# Reshaping an antibody against an AlpA family regulator

A single tryptophan, set in a helix among serines and acidic residues, marks the site studied here on an AlpA family phage regulatory protein from Spongiibacter. The site also takes in loops carrying prolines and basic residues.

Target sequence: MPEREILNREEVAALLGIAPQSLTNRIARGGPFPPYRELSPRCRVWLRSDVESWISTMPKRASASRKARNFRAAR

The binder is an antibody Fv, with its heavy and light chains each numbered sequentially.

Starting design: VH: QVQLQESGPGLVKPSQTLSLTCTVSGYSITSVGSWNWIRQHPGKGLEWIGYIYSAGTTSYNPSLKSRVTISRDTSKNQFSLKLSSVTAADTAVYYCARRHRDDDYWGQGTLVTVSS VL: DVVMTQSPLSLPVTLGQPASISCRSSQSLVLGEGLNFLEWFQQRPGQSPRLLIYGASNRASGVPDRFSGSGSGTDFTLKISRVEAEDVGVYYCYQTYKSPYTFGQGTKLEIK

In silico complex, binder last:
Amino acid sequence: MPEREILNREEVAALLGIAPQSLTNRIARGGPFPPYRELSPRCRVWLRSDVESWISTMPKRASASRKARNFRAAR
Amino acid sequence: QVQLQESGPGLVKPSQTLSLTCTVSGYSITSVGSWNWIRQHPGKGLEWIGYIYSAGTTSYNPSLKSRVTISRDTSKNQFSLKLSSVTAADTAVYYCARRHRDDDYWGQGTLVTVSS
Amino acid sequence: DVVMTQSPLSLPVTLGQPASISCRSSQSLVLGEGLNFLEWFQQRPGQSPRLLIYGASNRASGVPDRFSGSGSGTDFTLKISRVEAEDVGVYYCYQTYKSPYTFGQGTKLEIK
């Protein structure tokens, strides 16, 4: 039930605290992003428990961890 | 206490499929985190093979992805590695590991030798 | 693939003296400000690898404070402030910035 909840790009980006375009850019440029499944070449879906698992493996900042979103988008 | 233990044949003939199972106790494989297979070649370093996530999504090392399958059996709390068409180059110690941000659990490792 | 290069590959050290191991990545491992996808592992003789440092500079659970990590982007360092006998083993850096995840070739620390 919860492990099968399907998320779209906007929902995943909201969970990560980033703009949806930032998530798209990470995927296109090979940066860190949660694993997804492709229903078709233009249709990506995420499973909530996989996104949560990915978040649980992300590092945190060394000196600013109390303020940091470890998965915040980067340039 | 979380424990991971690899099991499977220690000797595999060339061209056959290497098959290993990681039995997990003290923790559910459906919980958050990634469940990894990693190998260590004799006298060499470590190589990441792939993982399976809590909902079953997998990711594989591209150098191996045509030959590798990682799967799970949630009823037995196990996840498994199959590597097809093995050669002597696949001789290694194989580890299963759970990864989490600030902690990890590894099995003891199991040596798999590919030889005629 | 991200290539991880360690230096030195062999590190003889006198007990009680400091040790320093360098790791360089072929690509940046930093996301944003200070979020580095770089880890350090220790493998004692006959044992499985053990996580020492994550996020370049954070000690993992149960790791003594004589271990510290530093660096960002492409250049990273593991330091042991005072080497003890149980520190003998091989040390690996590891990146999880992009697939395939890759290890450095290892640095063998020995007591001389």
């Amino acid at each position: 039930m919860p492990e099968r909840e399907i998320l779209n790009r906007e929902e995943v980006a909201a969970l990560l605290g980033i703009a949806p375009q930032s998530l798209t850019n990470r995927i296109a440029r090979g940066g860190p992003f949660p694993p997804y499944r492709e229903l078709s070449p233009r249709c990506r879906v995420w499973l909530r428990s996989d996104v949560e698992s990915w978040i649980s493996t992300m590092p945190k900042r060394a000196s600013a961890s109390r303020k940091a979103r470890n998965f915040r988008a980067a340039r | 206490q979380v424990q991971l233990q690899e099991s499977g044949p220690g000797l595999v003939k060339p061209s056959q499929t290497l098959s290993l199972t990681c039995t997990v106790s003290g923790y559910s494989i459906t919980s958050v985190g990634s469940w990894n297979w990693i190998r260590q070649h004799p006298g060499k370093g470590l190589e990441w093979i792939g993982y399976i996530y809590s909902a079953g999504t997998t990711s594989y090392n591209p150098s191996l992805k045509s030959r590798v399958t990682i799967s799970r059996d949630t009823s037995k709390n196990q996840f498994s590695l199959k590597l097809s068409s093995v050669t002597a180059a696949d001789t290694a110690v194989y580890y299963c590991a759970r990864r989490h941000r600030d902690d990890d659990y590894w099995g003891q490792g199991t040596l798999v030798t590919v030889s005629s | 693939d991200v290539v991880m290069t360690q230096s030195p590959l062999s590190l003889p050290v006198t007990l009680g003296q400091p040790a320093s191991i360098s790791c360089r990545s072929s690509q940046s491992l930093v996301l944003g400000e200070g979020l580095n996808f770089l880890e350090w592992f220790q493998q004692r003789p006959g044992q499985s690898p053990r996580l020492l440092i994550y996020g370049a500079s954070n000690r993992a659970s149960g790791v003594p404070d004589r271990f510290s990590g530093s660096g960002s982007g492409t250049d990273f360092t593991l330091k042991i402030s005072r080497v003890e006998a149980e520190d003998v083993g091989v040390y690996y850096c590891y990146q999880t910035y992009k697939s395939p995840y890759t290890f450095g070739q290892g640095t063998k620390l020995e007591i001389k």

Every structure and every effect on binding here comes from computational prediction, and none from measurement. Each variant is built on the baseline, the best design so far, and compared with it.

## 1. Heavy Thr30Tyr

Problem: Heavy Thr30, in CDR-H1, makes no lasting contact with the target. What does a swap to tyrosine do?

Solution: It is predicted to impair binding severely. The complex has no reliable modelled arrangement, so contacts cannot explain the loss.

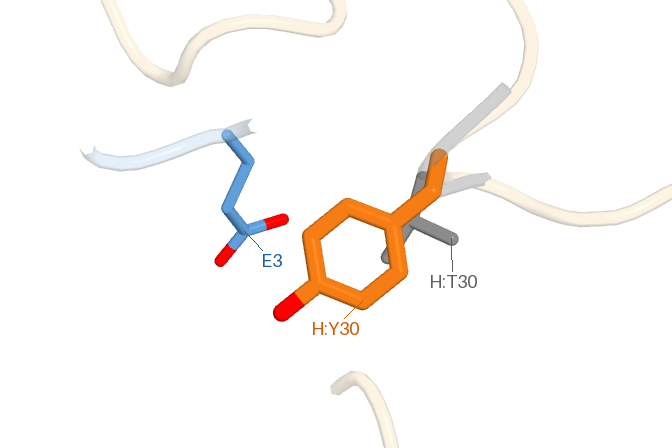
Heavy Thr30Tyr near target Glu3, with the old side chain gray, the new one orange and the target's residues blue. Each close-up shows one of several predicted models, with close polar atoms joined by dashes; the discussion ignores those that don't recur across predictions.

## 2. Heavy Ala55Asn

Problem: Heavy Ala55, in CDR-H2, rests against target Leu47, and its backbone hydrogen-bonds to target Arg37 and Asp50. How does asparagine fare?

Solution: The swap is computed to be highly unfavorable, and no dependable docking emerges. The larger, polar side chain may crowd a spot that suits a methyl group.

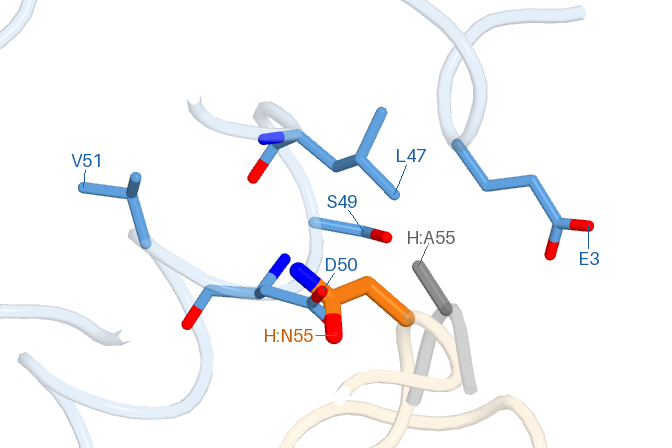
Heavy Ala55Asn with target Leu47, Ser49 and Asp50.

## 3. Heavy Val32Tyr, heavy Gly33Ala and light Gly32Asn

Problem: In CDR-H1, heavy Val32 lies against target Glu52, Ser53 and Ser56, and the backbone of heavy Gly33 hydrogen-bonds to Ser53. Light Gly32, in CDR-L1, has no regular partner. What if they become tyrosine, alanine and asparagine, respectively?

Solution: Together they are predicted to improve binding, and this variant becomes the baseline. Heavy Tyr32 covers target Ser49, Glu52 and Ser53 and makes a backbone hydrogen bond to Ser56, while heavy Ala33 and light Asn32 only graze the target. Light Tyr97 and Lys98 gain hydrogen bonds to target Arg29, though heavy Ser54 and Ala55 lose some contacts. Broader coverage of the helix may help, but no single swap can be credited.

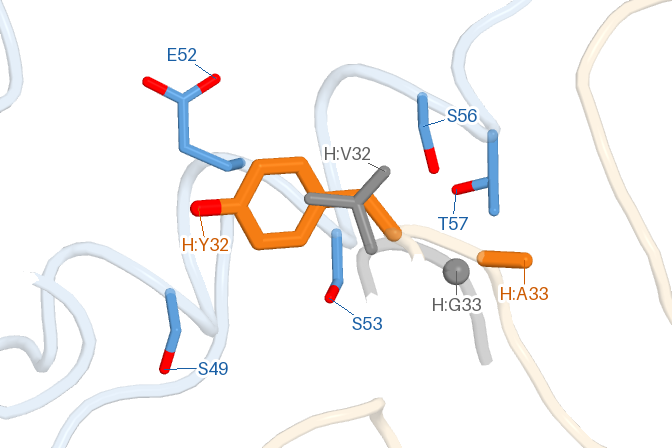
Heavy Val32Tyr and Gly33Ala with target Ser49, Glu52, Ser53, Ser56 and Thr57.

## 4. Light Phe37Tyr

Problem: Light Phe37, in CDR-L1, sits against target Pro32 and Pro59. What follows from adding a hydroxyl to its ring?

Solution: On this baseline, the swap is predicted to weaken binding greatly. The antibody cannot be placed with confidence, which leaves the cause unclear.

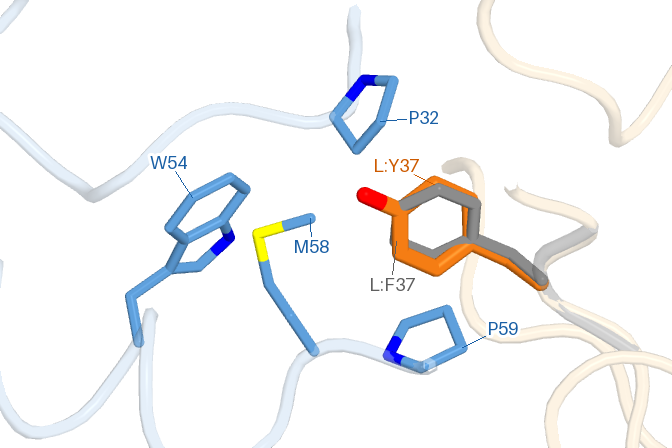
Light Phe37Tyr with target Pro32, Trp54, Met58 and Pro59.

## 5. Light Arg59Asp

Problem: Light Arg59, in CDR-L2, has no consistent target contact. Does reversing its charge matter?

Solution: The reversal is computed to be favorable and is carried forward. Light Asp59 also lacks a steady partner, but light Asn58 gains a hydrogen bond to the backbone of target Ser63, and light Asp65 forms a salt bridge with target Arg66. A more negative loop plausibly suits this basic stretch of the target.

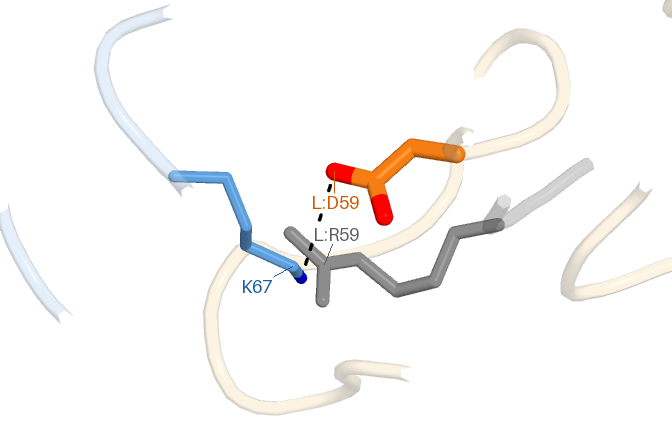
Light Arg59Asp with target Lys67.

## 6. Heavy Thr57Asn

Problem: Heavy Thr57, in CDR-H2, touches target Pro35 and Asp50 and hydrogen-bonds to Arg37 and Asp50. What happens with asparagine, another small polar residue?

Solution: This variant is predicted to impair binding sharply and yields no trustworthy model of the complex. Threonine's branched shape may combine packing and hydrogen bonding in a way asparagine cannot copy.

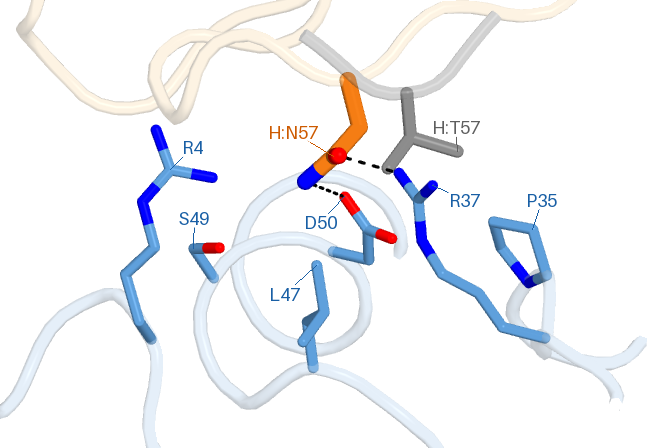
Heavy Thr57Asn with target Pro35, Arg37 and Asp50.

## 7. Light Phe37Tyr

Problem: Light Phe37 still meets target Pro32 and Pro59. How does tyrosine fare now that the baseline carries light Asp59?

Solution: Predicted binding is essentially unchanged, and phenylalanine stays. Tyrosine contacts both prolines, while the salt bridge from light Asp65 to target Arg66 disappears. The hydroxyl can evidently fit, so the result in variant 4 may reflect the different background or uncertainty in the prediction.

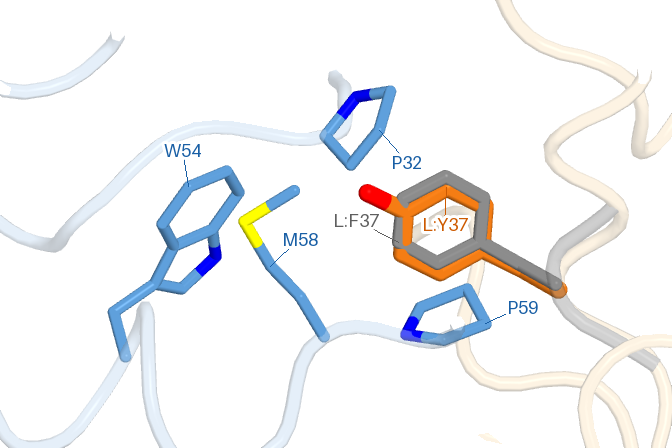
Light Phe37Tyr among target Pro32, Trp54, Met58 and Pro59.

## 8. Light Asn58Tyr

Problem: Light Asn58, in CDR-L2, hydrogen-bonds to the backbone of target Lys60, Arg61 and Ser63. What does an aromatic ring do here?

Solution: Tyrosine is predicted to weaken binding. It leans on Lys60 but makes none of those bonds. Heavy Arg101 also stops packing against target Met58, and light Asp65 loses its salt bridge. A compact amide probably matches exposed backbone better than a bulky ring does.

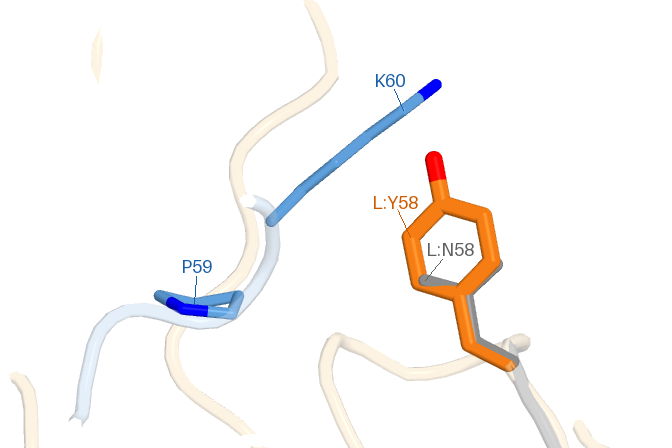
Light Asn58Tyr with target Pro59 and Lys60.

## 9. Light Glu33Gln

Problem: Light Glu33, in CDR-L1, hydrogen-bonds through its backbone to target Arg61. What if it becomes neutral glutamine?

Solution: The change is computed to be unfavorable. Glutamine only brushes Arg61, the light Asp65 salt bridge is lost, and CDR-H2 contacts shift. Although the original bond uses the backbone, the negative charge may help hold the arginine close.

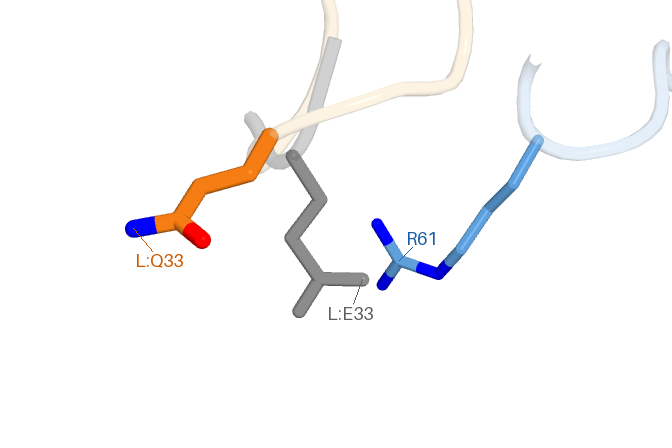
Light Glu33Gln with target Arg61.

## 10. Light Phe37Val

Problem: The ring of light Phe37 spans target Pro32 and Pro59. How does valine, smaller but still hydrophobic, compare?

Solution: It is predicted to impair binding heavily, with no convincing placement of the antibody. Valine is probably too short to reach both prolines, as phenylalanine does and tyrosine can.

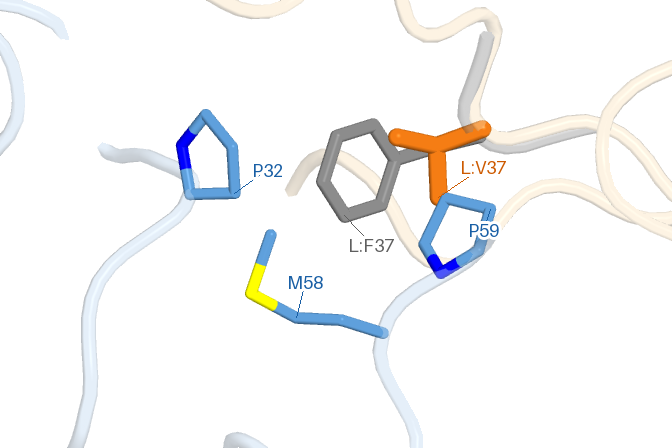
Light Phe37Val with target Pro32, Met58 and Pro59.

## 11. Heavy Tyr53Asn

Problem: Heavy Tyr53, in CDR-H2, nestles against target Pro35, Asp50, Ser53 and Trp54. What comes of swapping it for asparagine?

Solution: The result is computed to be strongly unfavorable. Asparagine hydrogen-bonds to Asp50 and still touches Ser53, but gives up Pro35 and Trp54. Heavy Tyr32, His100 and Arg101 also lose contacts with the target helix. The ring likely supplies nonpolar packing that steadies the neighboring loops.

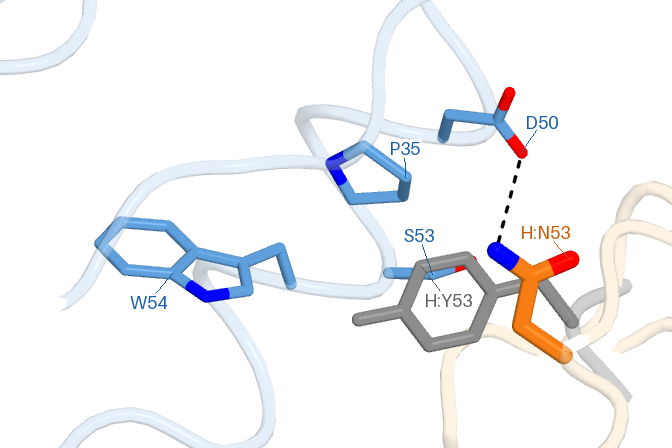
Heavy Tyr53Asn with target Pro35, Asp50, Ser53 and Trp54.

## 12. Heavy Ser54Arg

Problem: Heavy Ser54, in CDR-H2, hydrogen-bonds to target Ser53. What does a long, positive arginine change?

Solution: The swap is predicted to strengthen binding and joins the baseline. Arginine trades that bond for a salt bridge with target Glu3. New hydrogen bonds link heavy Tyr32 to Glu3, the heavy Ala33 backbone to target Ser56, and light Tyr54 to target Lys60. Reaching the acidic Glu3 probably drives the gain. The light Asp65 salt bridge is lost here too, so it appears dispensable.

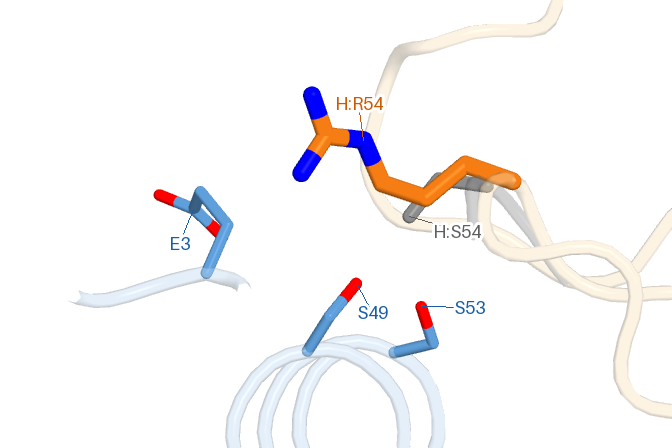
Heavy Ser54Arg with target Glu3, Ser49 and Ser53.

## 13. Heavy Ser34His

Problem: Heavy Ser34, in CDR-H1, just skims target Thr57. What is the effect of the larger histidine?

Solution: It is predicted to weaken binding markedly. Histidine presses on Thr57 and hydrogen-bonds to it, and heavy Tyr32 and His100 gain bonds to the target helix. However, Tyr32 loses target Glu3 and Ser49, and heavy Ala33 loses its bond to target Ser56. The added bulk may push CDR-H1 out of a better position.

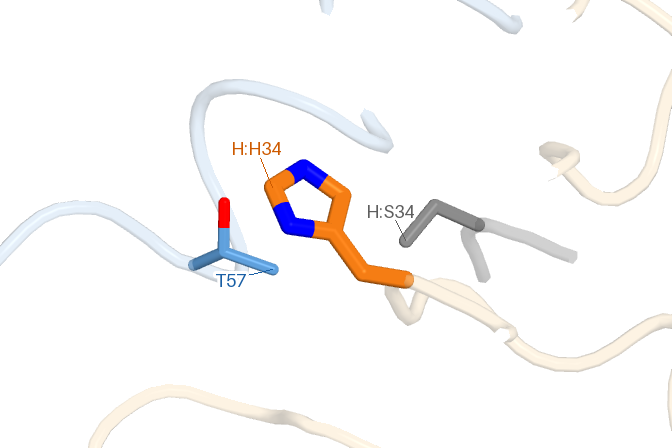
Heavy Ser34His with target Thr57.

## 14. Light Tyr54Phe

Problem: Light Tyr54, a framework residue, lies along target Lys60 and hydrogen-bonds to it. Does removing its hydroxyl matter?

Solution: The swap is computed to be about neutral, so the baseline stands. Phenylalanine keeps the packing without the hydrogen bond, and heavy Arg101 no longer packs against target Met58. The ring seems to matter more than its hydroxyl.

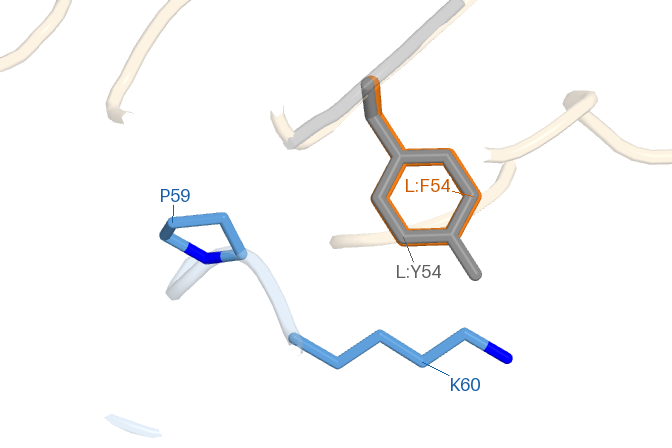
Light Tyr54Phe with target Pro59 and Lys60.

## 15. Heavy Tyr32Ser, light Leu35Ile and light Gly55Tyr

Problem: Heavy Tyr32 engages target Glu3, Ser49, Glu52, Ser53 and Ser56. Light Leu35, in CDR-L1, rests on target Pro59 and Lys60, which light Gly55 in CDR-L2 scarcely reaches. What if they become serine, isoleucine and tyrosine, respectively?

Solution: The combination is predicted to impair binding drastically, and no reliable complex results. Lost packing on the helix or crowding near Pro59 could be responsible, but the swaps cannot be judged separately.

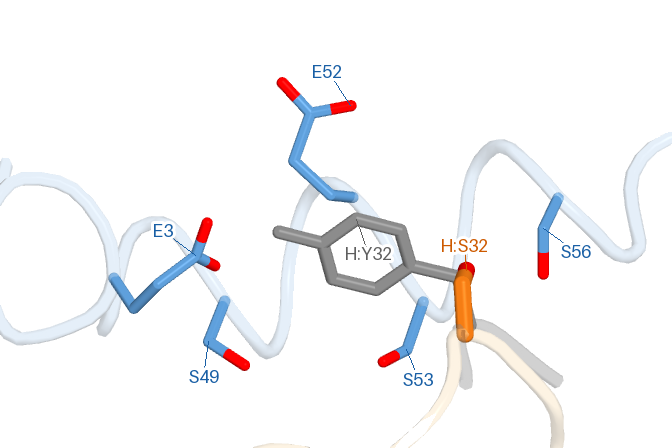
Heavy Tyr32Ser with target Glu3, Ser49, Glu52, Ser53 and Ser56.

## What this target wants

The best design is variant 12, which carries heavy Val32Tyr, Gly33Ala and Ser54Arg with light Gly32Asn and Arg59Asp. It is predicted to bind far better than the starting design, and its interface is modelled with confidence.

Final design: VH: QVQLQESGPGLVKPSQTLSLTCTVSGYSITSYASWNWIRQHPGKGLEWIGYIYRAGTTSYNPSLKSRVTISRDTSKNQFSLKLSSVTAADTAVYYCARRHRDDDYWGQGTLVTVSS VL: DVVMTQSPLSLPVTLGQPASISCRSSQSLVLNEGLNFLEWFQQRPGQSPRLLIYGASNDASGVPDRFSGSGSGTDFTLKISRVEAEDVGVYYCYQTYKSPYTFGQGTKLEIK

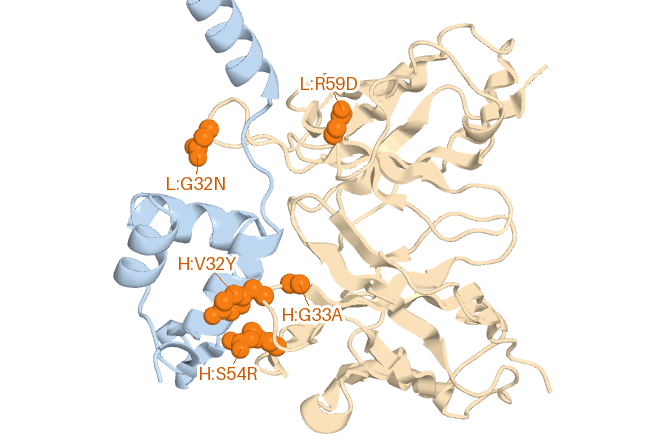
The final complex, with the target pale blue, the binder pale orange and side chains that differ from the start as orange spheres.

Around the target's Trp54 helix, the predictions favor an aromatic ring at heavy 53, threonine at heavy 57, and arginine at heavy 54 to reach target Glu3. Tyrosine at heavy 32 fits too, though it is never tested alone. In CDR-H3, the unvaried heavy Arg101 holds the backbone of target Ile55, Ser56 and Met58.

Along the target's loops, they favor phenylalanine at light 37 against the prolines, with either phenylalanine or tyrosine at light 54 beside target Lys60. A small amide at light 58 suits the exposed backbone, and acidic residues at light 33 and 59 complement the basic stretch.

The predictions argue against adding bulk at heavy 30, 34 or 55 or at light 58, shrinking the rings at heavy 53 or light 37, and removing the charge at light 33.